User: How can a small protein grip a site where greasy, aromatic side chains on helices sit beside loops with polar groups to satisfy? The target is lysine-specific demethylase 6A from Polyphaga, possibly just one domain, and the design is a 64-residue minibinder.

Target: MSKTTSRAEDTDDISMTAQELHVLSELDSRQYGFLLLNLPENSKKKALVQKAVKYLQMMVVQARRQQKVQNENEPNNCQMKNISIDPKTWVKLGHFHLLLEDYRKALSAYQMFYKTQAENHWQDTTFLYGLGLVYFHFNAFQW

Starting design: MSKEEKRKKFLKELKENVESIRSDLRENPDLFGDPTDEAIDKILKVYIDFSFFKFEEYIKELEQ

Model: It has to cover nonpolar surface without stranding polar atoms. The starting design, our initial running best, uses two helices and their connecting loop, with its Asn17 and Tyr47 hydrogen-bonding to the backbone of target Asn139. All structures and binding effects here are predicted, not measured.

User: Does A39D+F55T+Y58F make the binder less effective?

Model: Yes, it is predicted to be less effective, so the start stays. In binder helix 2, Asp39 still meets target Trp122, and Thr55 and Phe58 still meet target Trp143. A charge beside one tryptophan or a smaller side chain beside the other may be costly.

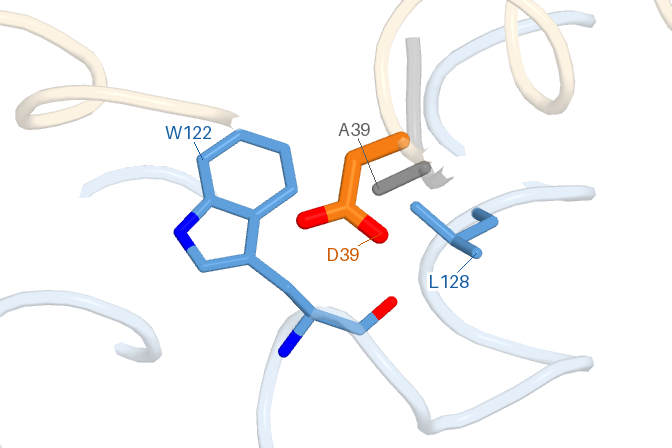
A39D beside target Trp122 and Leu128, with the old side chain gray, the new one orange and target residues blue. In every panel, a dashed line is a polar contact in that particular model; the text goes by what most predictions agree on, which may be fewer bonds.

User: Should L31F+P35E go into affinity maturation?

Model: It is optional; predicted binding is about the same, and the running best stays. In the binder's loop, Phe31 rests on target Gln111, which leucine only grazes, while Glu35 loses most of proline's contact with target Trp122. Gain and loss may cancel.

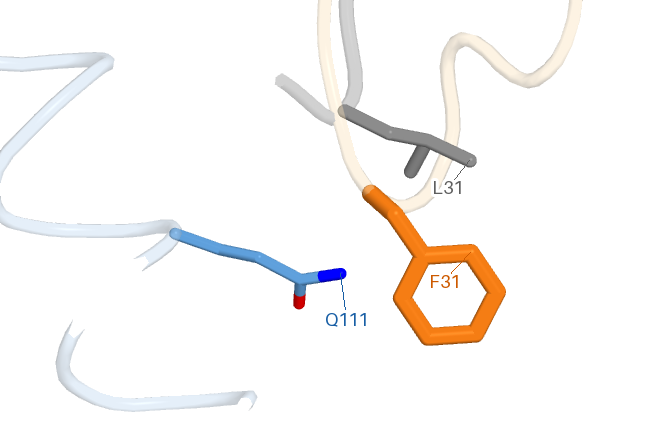
L31F beside target Gln111.

User: Does L31M+F32Y+D34N+S51D make the binder stick better?

Model: No, predicted binding is far worse, with no reliable bound arrangement. In the running best, binder Phe32 lies against target Leu107, Gln111 and Tyr114, and Ser51 against target Phe136 and Phe141. Burying aspartate between those phenylalanines could be expensive, though the loop swaps may contribute.

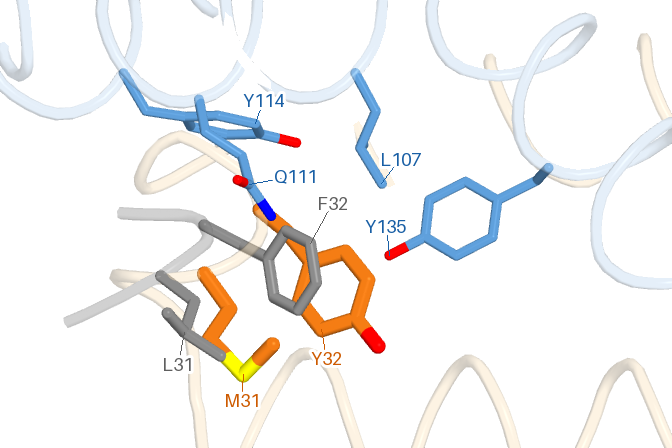
F32Y and L31M, overlaid on the earlier design's pose, near target Leu107, Gln111 and Tyr114.

User: Is the I43K+F55G variant a weaker or stronger partner?

Model: Far weaker, the predictions suggest, and its placement is uncertain. Binder Ile43 normally meets target Leu128 and Leu131, a poor setting for lysine's charge. Glycine removes the ring that covers target Trp143 and may also loosen binder helix 2.

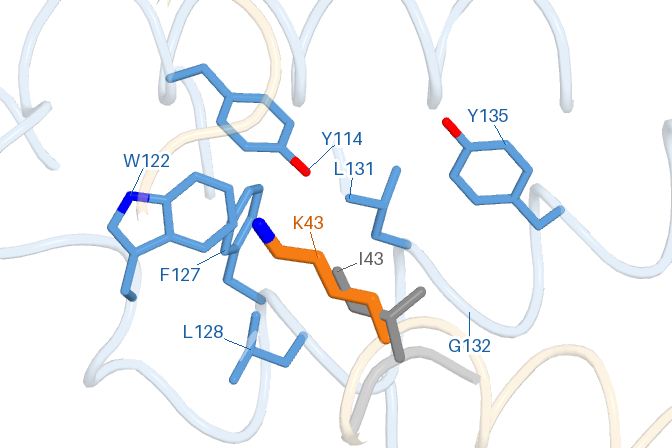
I43K, overlaid on the earlier design's pose, near target Leu128, Leu131 and Tyr135.

User: Does F55Y+Y58S render the binder less effective?

Model: No, it is modelled as about equally effective, and the start remains the running best. Both new side chains still touch target Trp143. A ring at binder position 58 therefore seems dispensable, at least with tyrosine at 55.

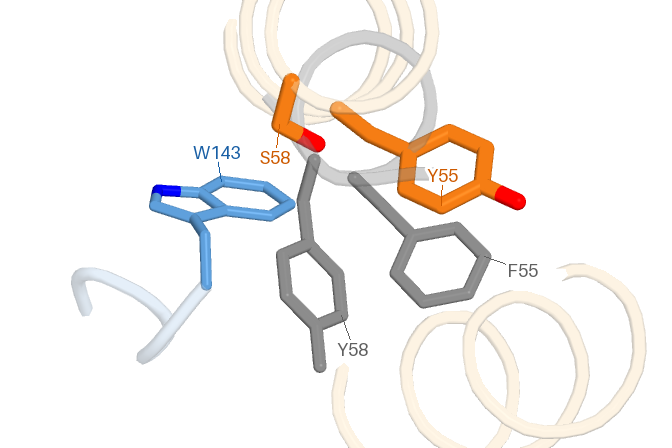
F55Y and Y58S beside target Trp143.

User: Should I43F+V46Y be carried forward?

Model: No, it is predicted to undermine binding severely. Binder Phe43 reaches further, to target Gly132 and Tyr135, but Tyr46 loses valine's contacts with target Gly132 and Leu133. Binder Tyr47 also loses its hydrogen bond to target Asn139. Despite new bonds to the backbone of target Gln142, the larger rings probably disturb how helix 2 sits.

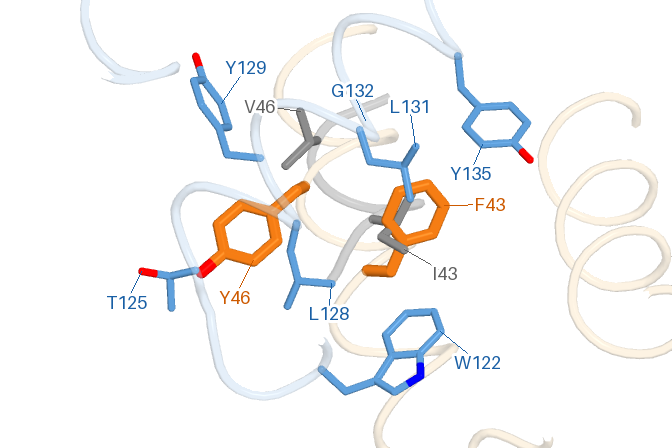
I43F and V46Y among target Leu128, Tyr129, Leu131, Gly132 and Tyr135.

User: In your view, does L31I+Y58R improve the grip?

Model: No, computed binding gets worse. Binder Ile31, like leucine, only skims the target. Arg58 keeps contact with target Trp143, but binder Lys54 loses its own, perhaps because positive charges one helical turn apart repel.

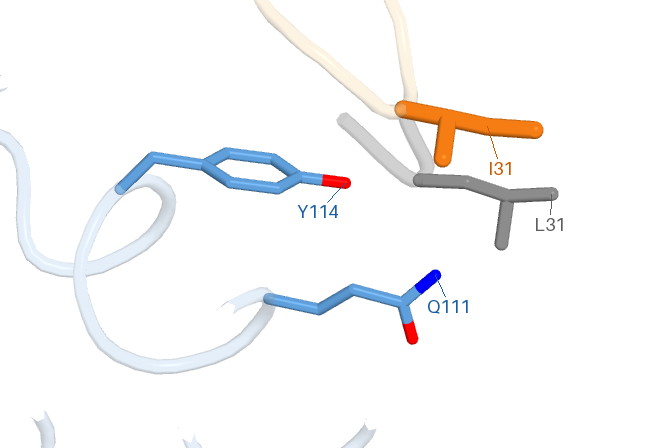
L31I near target Gln111 and Tyr114.

User: Is K9R+V46K+Y47H+Y58F weaker or stronger?

Model: Much weaker by prediction, with no dependable complex to inspect. In the running best, binder Val46 fits against target Tyr129, Gly132 and Leu133, while Tyr47 spans target Tyr135, Phe136, Asn139 and Phe141. A charge and a smaller, more polar ring in this largely nonpolar centre are plausible causes.

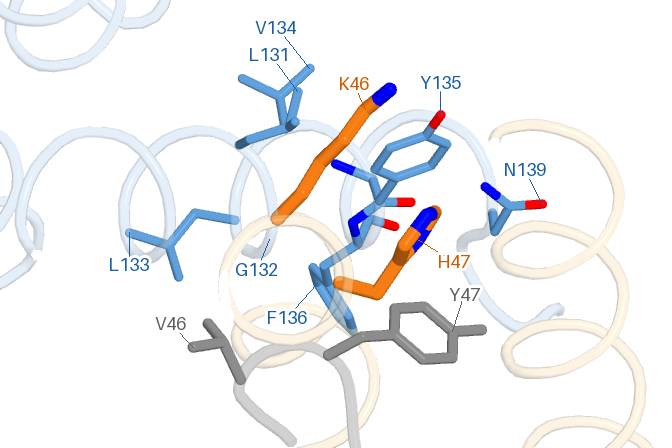
Y47H and V46K, overlaid on the earlier design's pose, near target Gly132, Leu133, Tyr135, Phe136 and Asn139.

User: Does L14I+N17D leave the binder less effective?

Model: Yes, far less effective in the predictions. In binder helix 1, Ile14 loses leucine's contact with target Phe141, and Asp17 loses the hydrogen bond to the backbone of target Asn139. Asparagine's amide can donate such a bond, whereas charged aspartate cannot, so similar shapes need not be interchangeable.

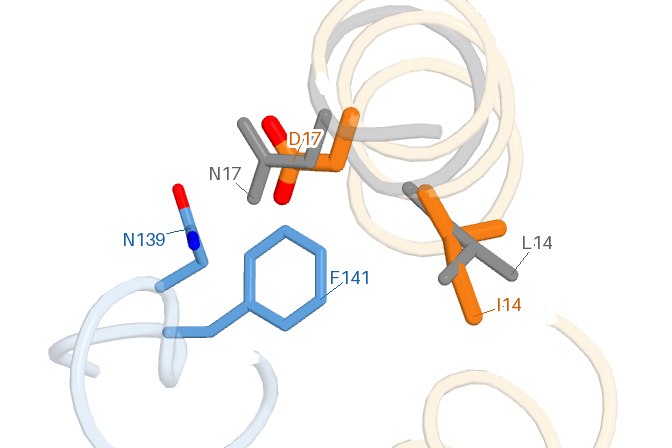
N17D and L14I beside target Asn139 and Phe141.

User: Does D37E+F50Y belong in affinity maturation?

Model: Yes, it is predicted to boost binding and becomes the running best. Binder Tyr50 keeps phenylalanine's contacts with target Tyr32, Leu133 and Phe136, and binder Ala39 gains one with target Leu128. Position 37 has no lasting contact either way. The added hydroxyl may suit the patch's edge, or glutamate may steady helix 2; the contacts cannot say which.

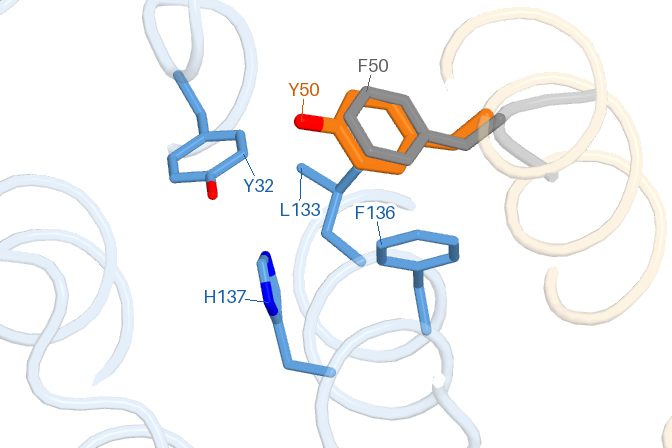
F50Y beside target Tyr32, Leu133, Phe136 and His137.

User: Does adding S23E+N28L+L31E+I43V make it stick better?

Model: Yes, modelled binding improves, making this the running best. Binder Leu28 settles on target Tyr114 and Trp122, where asparagine has no stable contact, and the smaller Val43 retains target Leu128 and Leu131. The new glutamates make little or no contact. Extra nonpolar burial by the loop is a likely reason, though this round does not isolate it.

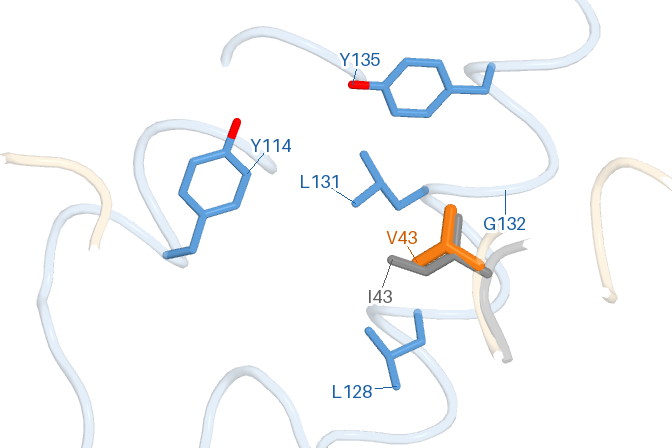
I43V among target Leu128, Leu131 and Tyr135.

User: Is L14A+L28V+A39I a weaker or stronger partner?

Model: Weaker, as modelled, so it is dropped. Binder Ala14 still touches target Phe141, but Val28 leaves target Trp122 while Ile39 extends to target Tyr114. Binder Val43 and Val46 lose target Leu128 and Leu133, respectively. New hydrogen bonds elsewhere apparently fail to repay the disturbed packing.

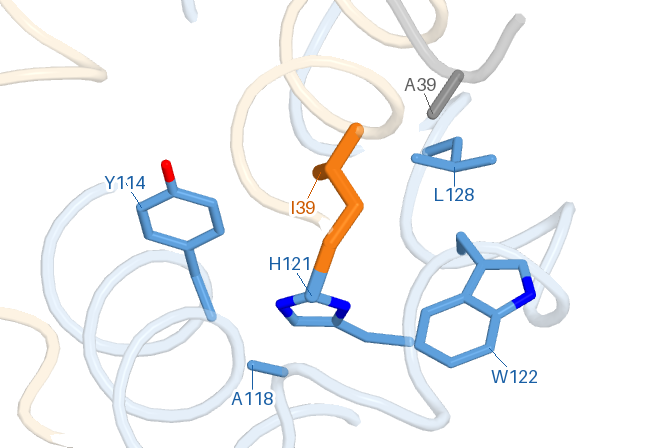
A39I near target Tyr114, Trp122 and Leu128.

User: Does D34A+Y58F+I59M make the binder less effective?

Model: No, it is predicted to be more effective and becomes the running best. Binder Ala34 still just brushes target Trp122, Phe58 stays on target Trp143, and Met59 has no regular partner. However, the backbone of binder Gly33 gains a hydrogen bond to target Trp122. A subtly reseated loop may help, but no single swap earns the credit.

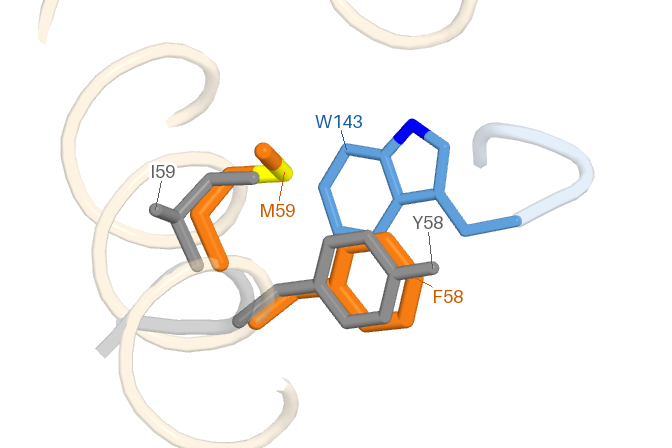
Y58F and I59M with target Trp143.

User: Should I21Y+P35A+F55W be taken forward?

Model: No, computed binding drops sharply. Binder Tyr21 adds hydrogen bonds to target Tyr135 and Asn139, where isoleucine simply packs, but binder Asn17 and Gly33 lose theirs. Ala35 gives up proline's contact with target Trp122, while Trp55 stays on target Trp143. The new bonds seem a poor trade for the established fit.

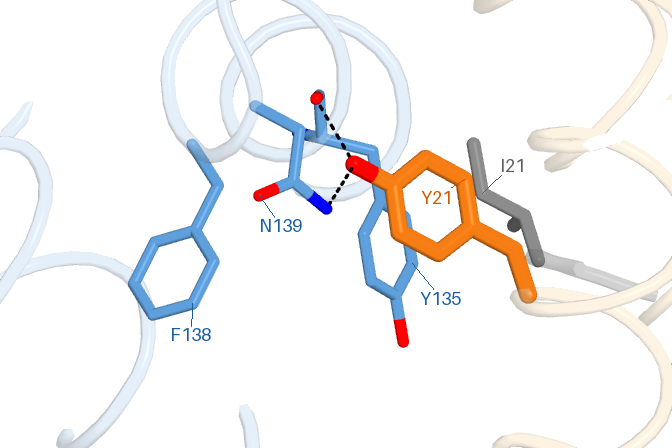
I21Y beside target Tyr135, Phe138 and Asn139.

User: Would E19K+F52E+F58Y help it stick?

Model: No, predicted binding is worse. Binder positions 19 and 52 make no consistent target contact before or after, and Tyr58 meets target Trp143 as phenylalanine does. The contacts leave this result unexplained.

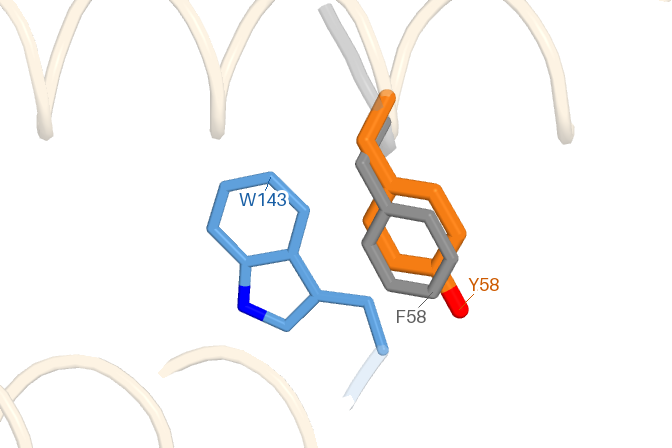
F58Y beside target Trp143.

User: Is the L28N+F58Y variant weaker or stronger?

Model: Weaker, it appears from the predictions. Binder Asn28 gives up leucine's packing against target Tyr114 and Trp122, which supports a nonpolar residue there. Yet Tyr58, still on target Trp143, features in both this decline and the previous round's, so it may share the blame.

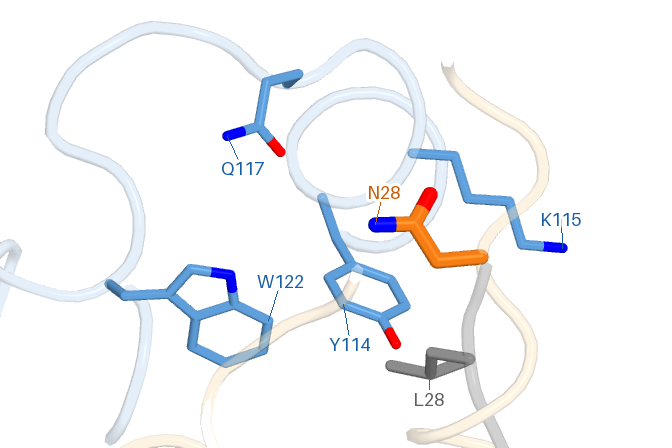
L28N near target Tyr114, Lys115 and Trp122.

User: Does L25I+F32W+F55N render it less effective?

Model: Yes, it is expected to be far less effective. Binder Ile25 keeps target Tyr135, and Trp32 leans on target Lys115, whereas Phe32 by now only skirts the surface. Asn55 replaces ring packing with a hydrogen bond to target Trp143, which binder Lys54 no longer touches. Uncovering that tryptophan may be the main cost.

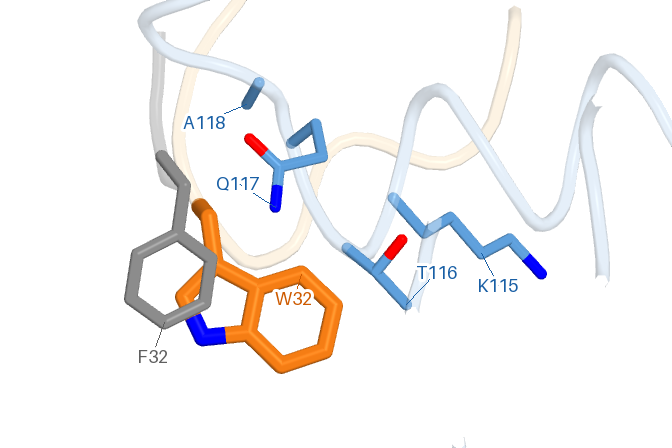
F32W near target Lys115, Thr116 and Gln117.

User: Should E13V+L25Y+A39M go into affinity maturation?

Model: No, it is predicted to weaken binding greatly, and no trustworthy complex emerges. In the running best, binder Glu13, Leu25 and Ala39 meet target Phe141, Tyr135 and Trp122, respectively. Added bulk at 25 and 39 might crowd the interface, but that is conjecture.

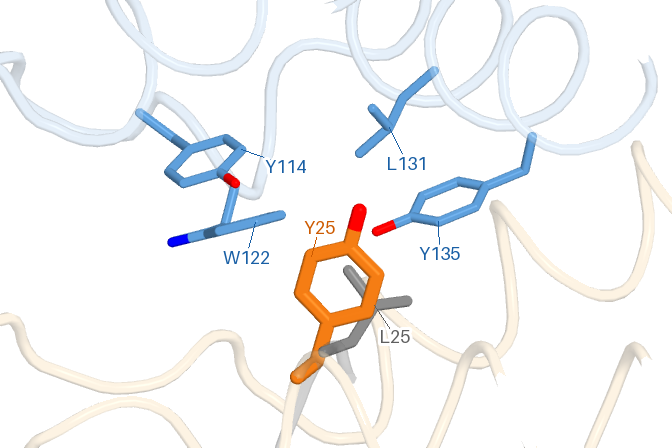
L25Y, overlaid on the earlier design's pose, near target Tyr114, Trp122 and Tyr135.

User: Does V43F+S51M make the binder stick better?

Model: No, modelled binding is far worse, and the binder's position is unresolved. Binder Val43 nestles against target Leu128, Leu131 and Tyr135, and Ser51 against target Phe136 and Phe141. Larger side chains probably lack room, consistent with the earlier round containing Phe43.

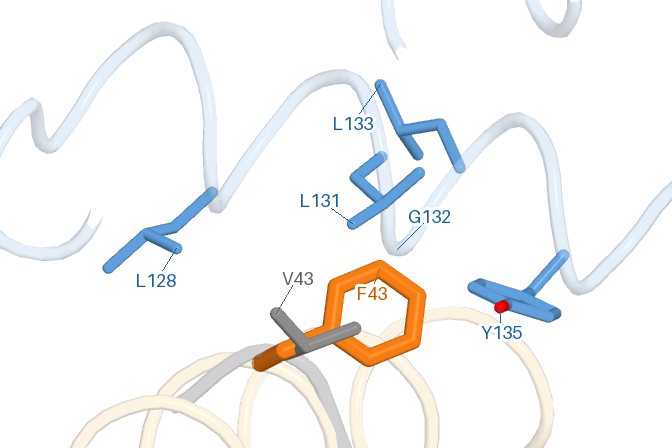
V43F, overlaid on the earlier design's pose, near target Leu128, Leu131, Gly132 and Tyr135.

User: Which design comes out best overall?

Model: The one combining D37E+F50Y, S23E+N28L+L31E+I43V and D34A+Y58F+I59M. It is predicted to bind far better than the start, with a confidently modelled interface.

Final design: MSKEEKRKKFLKELKENVESIREDLRELPDEFGAPTEEAIDKVLKVYIDYSFFKFEEFMKELEQ

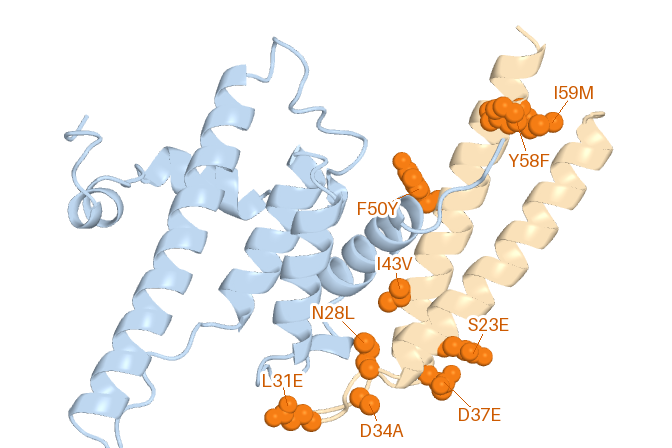
The final complex, with the target pale blue, the binder pale orange and side chains that differ from the start as orange spheres.

User: What does this target want from a binder?

Model: Because the swaps come in groups, preferences at single positions are inferences. Along binder helix 2, the predictions favor compact Ala39, Val43, Val46 and Ser51 against the target surface running from Trp122 to Phe141. They favor rings at binder 47 and 50 around target Phe136, and phenylalanine or tyrosine at 55 over target Trp143, with 58 less clear-cut.

In the binder's loop, they favor nonpolar Leu28 and Pro35 around target Trp122. In helix 1, they favor keeping Leu14 on target Phe141, and Ile21 and Leu25 on target Tyr135. The hydrogen bonds to preserve run from binder Asn17 and Tyr47 to the backbone of target Asn139, and from the backbone of binder Gly33 to target Trp122.

The predictions disfavor charge or bulk at the compact positions, small side chains at 55, and new hydrogen bonds gained at the expense of the existing fit.